Designing a minibinder against CyaY

A tryptophan on a β-strand is the landmark of this site on CyaY, an iron donor protein from Pseudomonadota. The binder, 64 residues long, lays two helices against it. All structures and effects on binding described here are computed predictions, not laboratory measurements.

Target sequence: MDDKQFFIIIRKTFSALEHCIDQWNIKHDLVIDINTEANVFEIEFENLKKIILNSQPPMHELWMASELGAYHFSYDLEKNVWEDTRGNGSFEDIFFRDSIRLSGIDFVIESLNIY

Starting binder: MSLADLSPEERRKALRAFGEFVIEEIEYLERHYGDKLSDEEFEQQIESILKFAFYWFKSFLDLQ

In silico complex, binder last:
């Protein structure tokens, strides 16, 4: 994967997350806040808990952190999936799991469709 | 909320969590990319790790 492909996939990932959060706000009547700066994407739930996402261009990785832990994802171009480099699962699964754990809200789960 | 607003115990816990986060991320970088990055790229990634850890740490302060 070259740098151009990486930036396209990161942009698609952050766009999919914005859509996901917008849908959660509508469906659950919430005000989850999103803040984006360059390669950082921050999500703040109503209870003030956060998920921080950061792109890491030299490594072609997506990093995610919260009070629950930190994860490092590499993109599998054949499966079209961000996978944890330590074998903990997909970004999508961990993101949904941790969003529910952090917020305490049983969000409606739909695929992020990162292609 | 700032570090100054925390009790001594809360502040020590927050600083420990920050330090442990930074150490874990640097160890990941070294283990997986220590032989794959130029010296300049490695130094840039240390800076990126510190920024990432600080964003995470601000989240911690907001919860204290």
């Amino acid at each position: 994967m070259d740098d151009k492909q990486f930036f396209i996939i990161i942009r698609k990932t952050f766009s999919a997350l914005e859509h996901c959060i917008d849908q959660w706000n509508i469906k659950h009547d919430l005000v989850i806040d999103i803040n984006t700066e360059a390669n950082v994407f921050e999500i703040e739930f109503e209870n003030l808990k956060k998920i921080i996402l950061n792109s890491q261009p030299p490594m072609h990785e997506l990093w995610m952190a919260s009070e629950l832990g930190a994860y490092h994802f590499s993109y599998d171009l054949e499966k079209n999936v961000w996978e944890d480099t330590r074998g903990n699962g997909s970004f999508e699964d961990i993101f949904f799991r941790d969003s529910i754990r952090l917020s305490g809200i049983d969000f409606v789960i739909e695929s992020l469709n990162i292609y | 909320m700032s570090l100054a607003d925390l009790s001594p115990e809360e502040r020590r816990k927050a600083l420990r969590a920050f330090g442990e986060f930074v150490i874990e991320e640097i160890e990941y970088l070294e283990r997986h990319y220590g032989d794959k990055l130029s010296d300049e790229e490695f130094e840039q990634q240390i800076e990126s790790i510190l920024k990432f850890a600080f964003y995470w740490f601000k989240s911690f302060l907001d919860l204290q």

The binder's first helix reaches the target's Met59, Glu61, Trp63 and His72, while its second runs from the target's Pro58 across Trp63 toward Lys50. Each variant carries replacements in the binder and is compared with the working design, the best so far.

1. E25I with F52W ranks lower. Originally, binder Glu25 hydrogen-bonds to target His72, and binder Phe52 rests on the target's Ile52, Asn54, Trp63, Met64 and Ala65. Isoleucine cannot make that bond and tryptophan needs more room, but the variant has no reliable pose to show which matters.

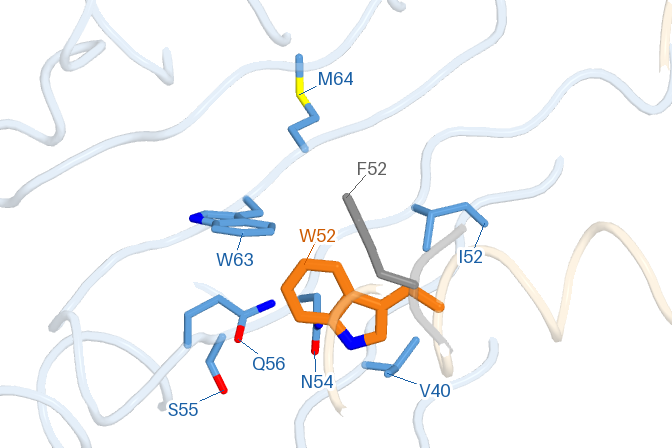
F52W laid onto the earlier pose near target Ile52, Asn54 and Trp63, with the old side chain gray, the new one orange and target residues blue. Each close-up shows one of several predicted models, with close polar atoms joined by dashes; the text counts only contacts that most of the models share.

2. The calculation disfavors Y28H with F52Y, and finds no convincing placement. Binder Tyr28 ordinarily hydrogen-bonds to target Glu61 and Thr85 and lies against Trp63 and His72. A shorter histidine may not span these partners, though the hydroxyl added at binder position 52 could also contribute.

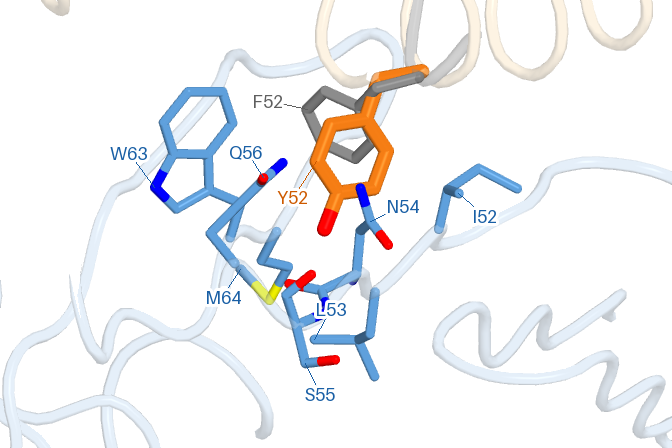
F52Y laid onto the earlier pose beside target Ile52, Asn54, Trp63 and Met64.

3. With F52M alone, predicted binding is weaker. Methionine is hydrophobic but flexible, and the model no longer places the binder confidently. The patch beside target Trp63 probably suits a flat, rigid ring.

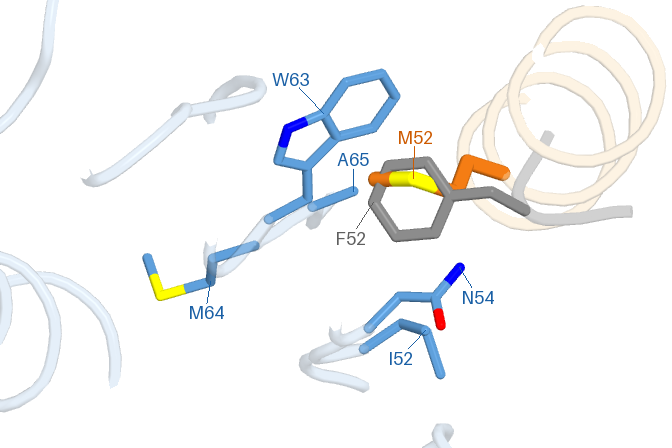
F52M among target Ile52, Asn54, Trp63, Met64 and Ala65.

4. F52L also ranks lower, again without a dependable pose. Branched leucine presumably cannot cover the same surface as phenylalanine, so hydrophobicity alone seems insufficient. The starting binder remains the working design.

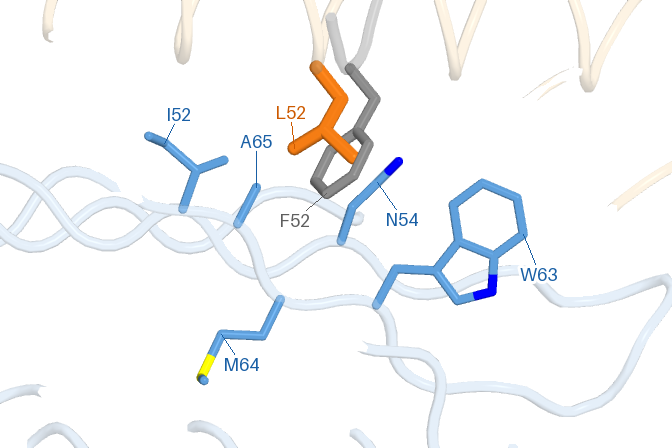
F52L with target Ile52, Asn54, Trp63, Met64 and Ala65.

5. Q45A with L63T ranks far higher. Binder Gln45 rests on target Pro58, whereas alanine reaches Met59 too, and binder Tyr33 gains a hydrogen bond to that methionine's backbone. Binder Thr63 only grazes target Lys49 and Glu67, where leucine was packed. A small residue at 45 may let the helix settle closer, although neither replacement is tested alone. Both enter the working design.

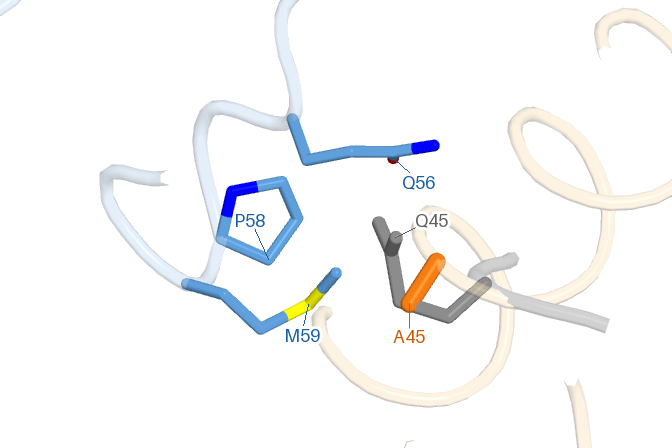
Q45A beside target Gln56, Pro58 and Met59.

6. Y28D with F52Y is disfavored by the calculation. Binder Asp28 forms a salt bridge with target Arg86 but gives up tyrosine's hydrogen bonds and ring packing. The pose shifts, and binder Tyr52 bonds to target His72, which binder Glu25 releases. Losing the aromatic ring at 28 plausibly unseats the first helix.

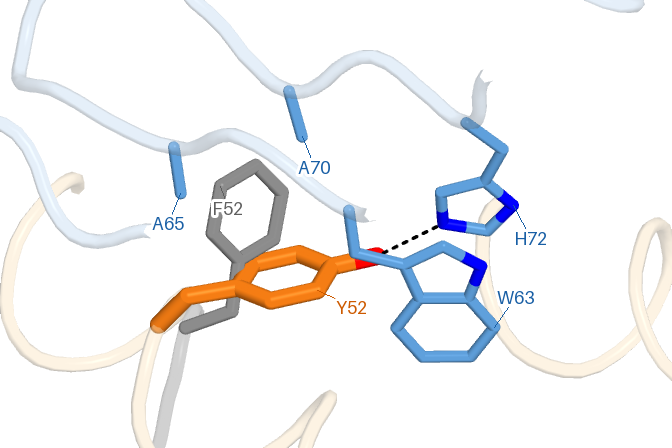
F52Y near target Trp63, Ala65, Ala70 and His72, with the old binder laid onto the new pose.

7. E25Q gives stronger predicted binding and is carried forward. Like glutamate, binder Gln25 lies on target Trp63 and hydrogen-bonds to His72. Binder Phe21 now touches target Ala70, and binder Trp56 bonds to the backbone of target Ser66. A neutral amide is probably easier to bury than a carboxylate, especially against an acidic protein.

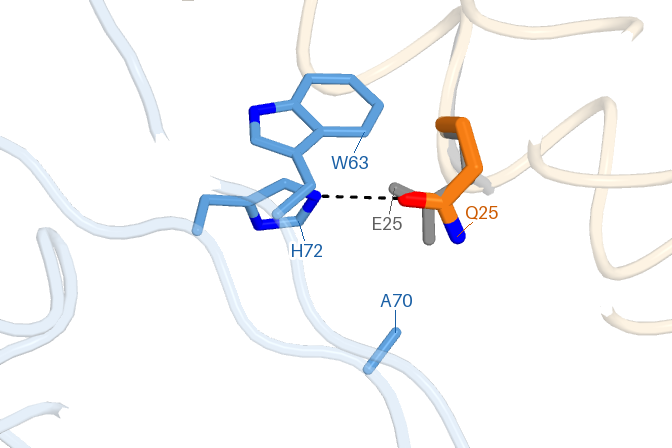
E25Q with target Trp63, Ala70 and His72.

8. The calculation disfavors Q25D. Aspartate keeps the contacts with target Trp63 and His72, so these do not explain the decline. Farther away, binder Ser48 loses its bond to target Asn39. The return of a negative charge is a likely cost, consistent with the previous variant.

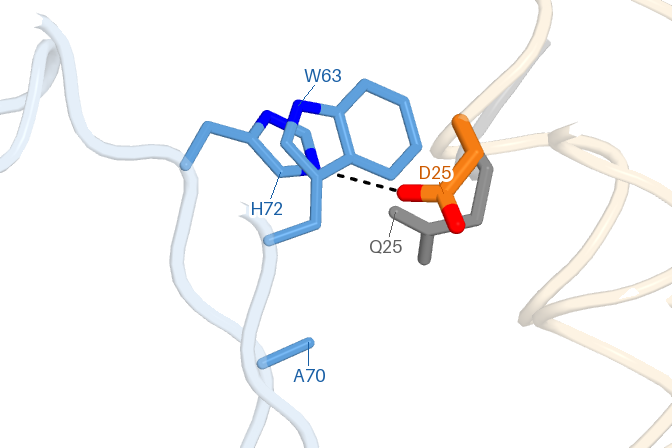
Q25D next to target Trp63, Ala70 and His72.

9. Q44E with S48N is favored by the calculation, and both join the working design. Binder Glu44 packs against target Pro58, which glutamine only brushed, and binder Ala45 regains a contact with target Met59. Binder Asn48 bonds to target Asn39 and Gln56, as serine did, but drops Asn54. The gain may reflect a snugger fit around the proline, though it cannot be assigned to either replacement.

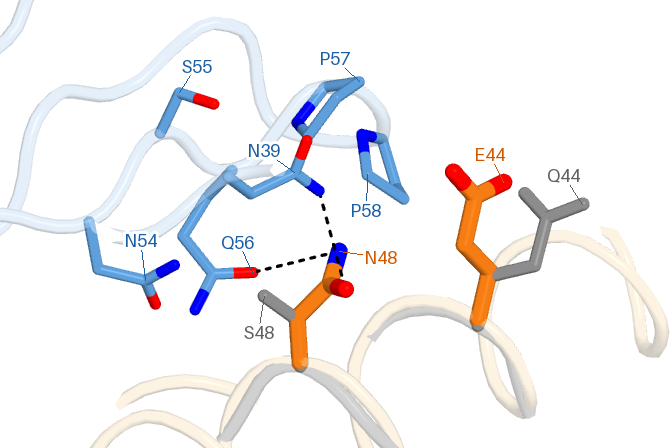
S48N and Q44E near target Asn39, Asn54, Gln56 and Pro58.

10. Predicted binding is much weaker with E44Q and A45Q, which restore both original glutamines. Binder Gln44 leaves target Pro58. Binder Gln45 bonds to target Gln56 but does not reach Met59, and binder Asn48 loses its bonds to target Asn39 and Gln56. The longer side chain at 45 may crowd this corner and compete with the asparagine.

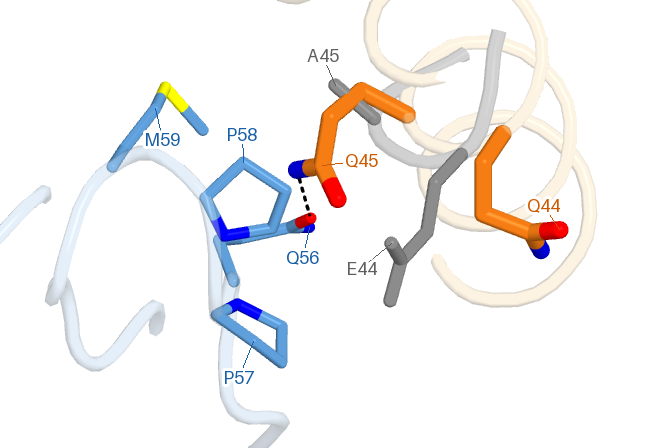
A45Q and E44Q beside target Gln56, Pro57, Pro58 and Met59.

11. G19A with H32N leaves the ranking essentially unchanged. Neither binder position touches the target steadily, before or after. Alanine generally suits a helix better than glycine, but the pair brings no evident advantage and is not kept.

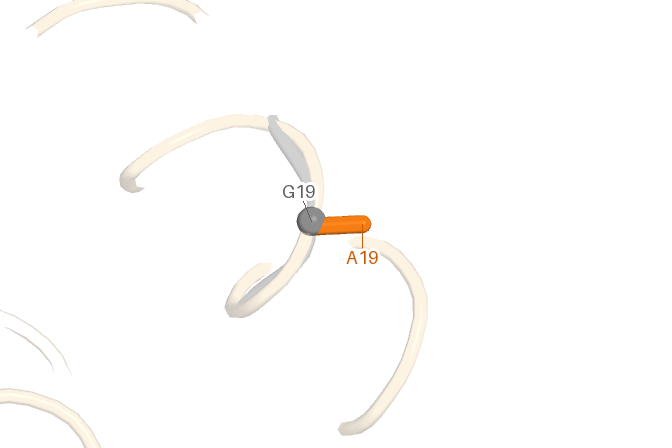
G19A, with no target residue close enough to be drawn.

12. L37F with E44D ranks lower. In the binder's loop, Phe37 extends leucine's contact with target Pro58 to Met59. The shorter Asp44, however, nearly loses the proline, binder Ala45 parts from target Met59, and binder Asn48 releases target Gln56. Either the added bulk or the shortened reach could disturb this corner.

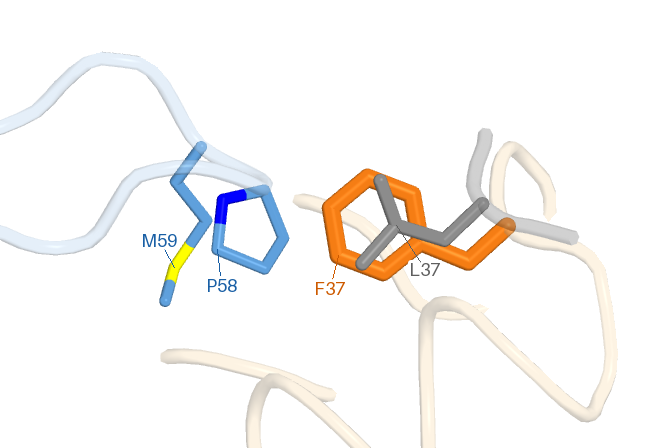
L37F against target Pro58 and Met59.

13. For E41K with Y55A, predicted binding is about the same. Binder Lys41 packs on target Pro58, which glutamate hardly met. Binder Ala55 keeps contact with target Ile52 but loses tyrosine's packing on Val40 and hydrogen bond to Glu37. Either those contacts matter little or the lysine compensates. The working design stays as it is.

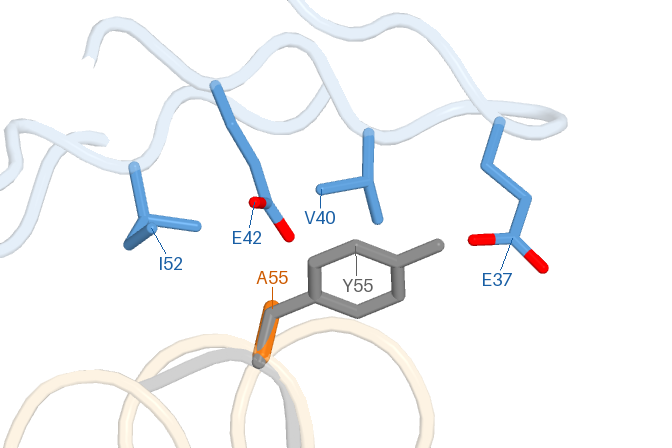
Y55A near target Glu37, Val40, Glu42 and Ile52.

14. E47R with Y55A is neither favored nor disfavored, and is not adopted. Binder position 47 has no lasting target contact with either side chain, and Ala55 sheds the same contacts as before. With no new contact to offset them, the tyrosine appears dispensable.

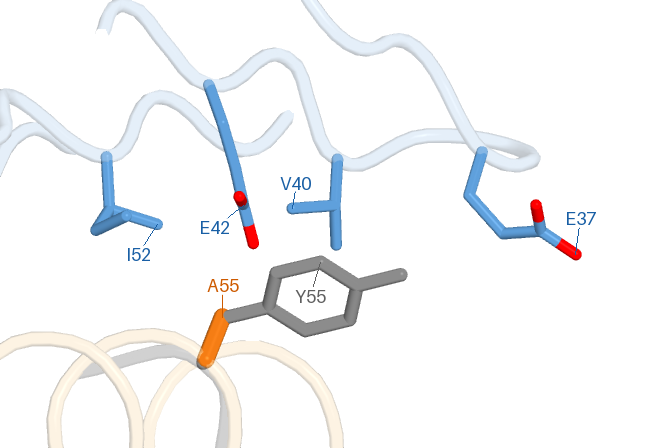
Y55A alongside target Glu37, Val40, Glu42 and Ile52.

15. Q25N with F52Y ranks about level with the working design, which is retained. Binder Asn25 preserves the contacts with target Trp63 and His72. Binder Tyr52 covers much of phenylalanine's patch and hydrogen-bonds to the backbone of target Met64 and Ala65. Tyrosine can thus be accommodated, suggesting that its earlier losses owed something to the replacements at 28. Since asparagine is about as long as aspartate, charge looks more important than length at 25.

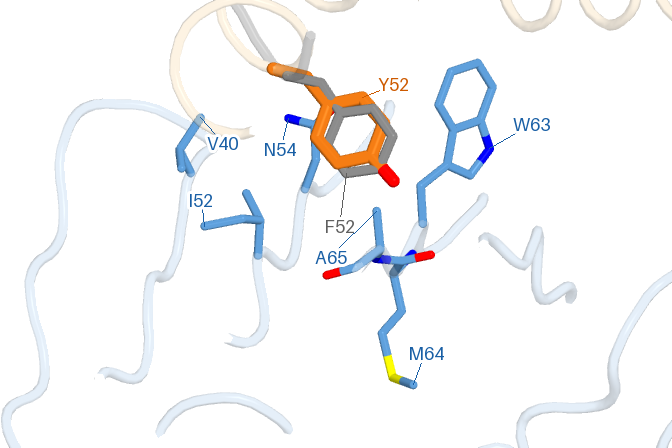
F52Y among target Val40, Ile52, Asn54, Trp63, Met64 and Ala65.

16. Y33V with E44V weakens predicted binding. Binder Val33 still touches target Met59, but loses tyrosine's hydrogen bonds to that backbone and to Glu61. Binder Val44 stays on target Pro58. The lost bonds are a plausible cause, although valine is also a poor helix former at both positions.

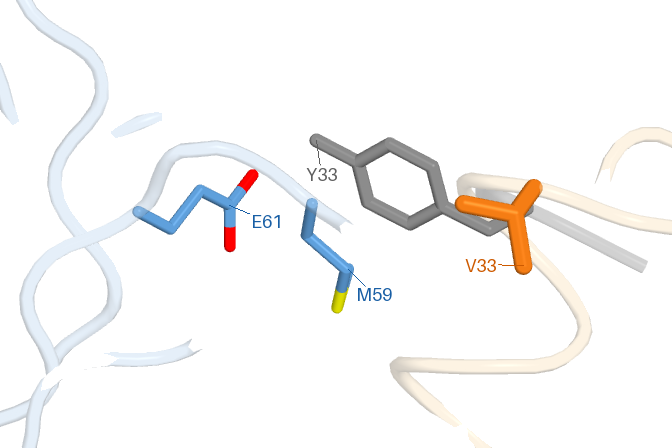
Y33V beside target Met59 and Glu61.

The best design overall is variant 9, combining E25Q, Q44E, Q45A, S48N and L63T. It ranks far above the start, and its interface is predicted with confidence.

Final binder: MSLADLSPEERRKALRAFGEFVIEQIEYLERHYGDKLSDEEFEEAIENILKFAFYWFKSFLDTQ

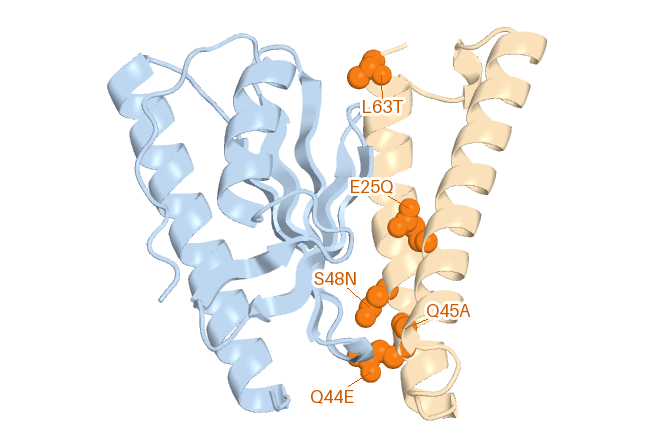
The final complex, with the target pale blue, the binder pale orange and the side chains that differ from the start as orange spheres.

The predictions favor aromatic rings around the target's Trp63. Binder position 52 suits phenylalanine, or tyrosine in the right setting, while methionine and leucine fare worse. Tyrosines at binder positions 28 and 33 combine packing with hydrogen bonds to target Glu61 and seem worth keeping, though both were replaced only in paired changes. Binder position 25, facing target His72, does best with a neutral amide rather than an acid.

Around the target's Pro58 and Met59, the favored binder combination is a small alanine at 45, glutamate at 44 and asparagine at 48, the last bonding to target Asn39 and Gln56. Binder Tyr55 and the noncontacting positions 19, 32 and 47 appear to allow more freedom. The predictions argue against crowding the proline's corner, placing negative charge at binder position 25, or giving up the rings that surround the target's tryptophan.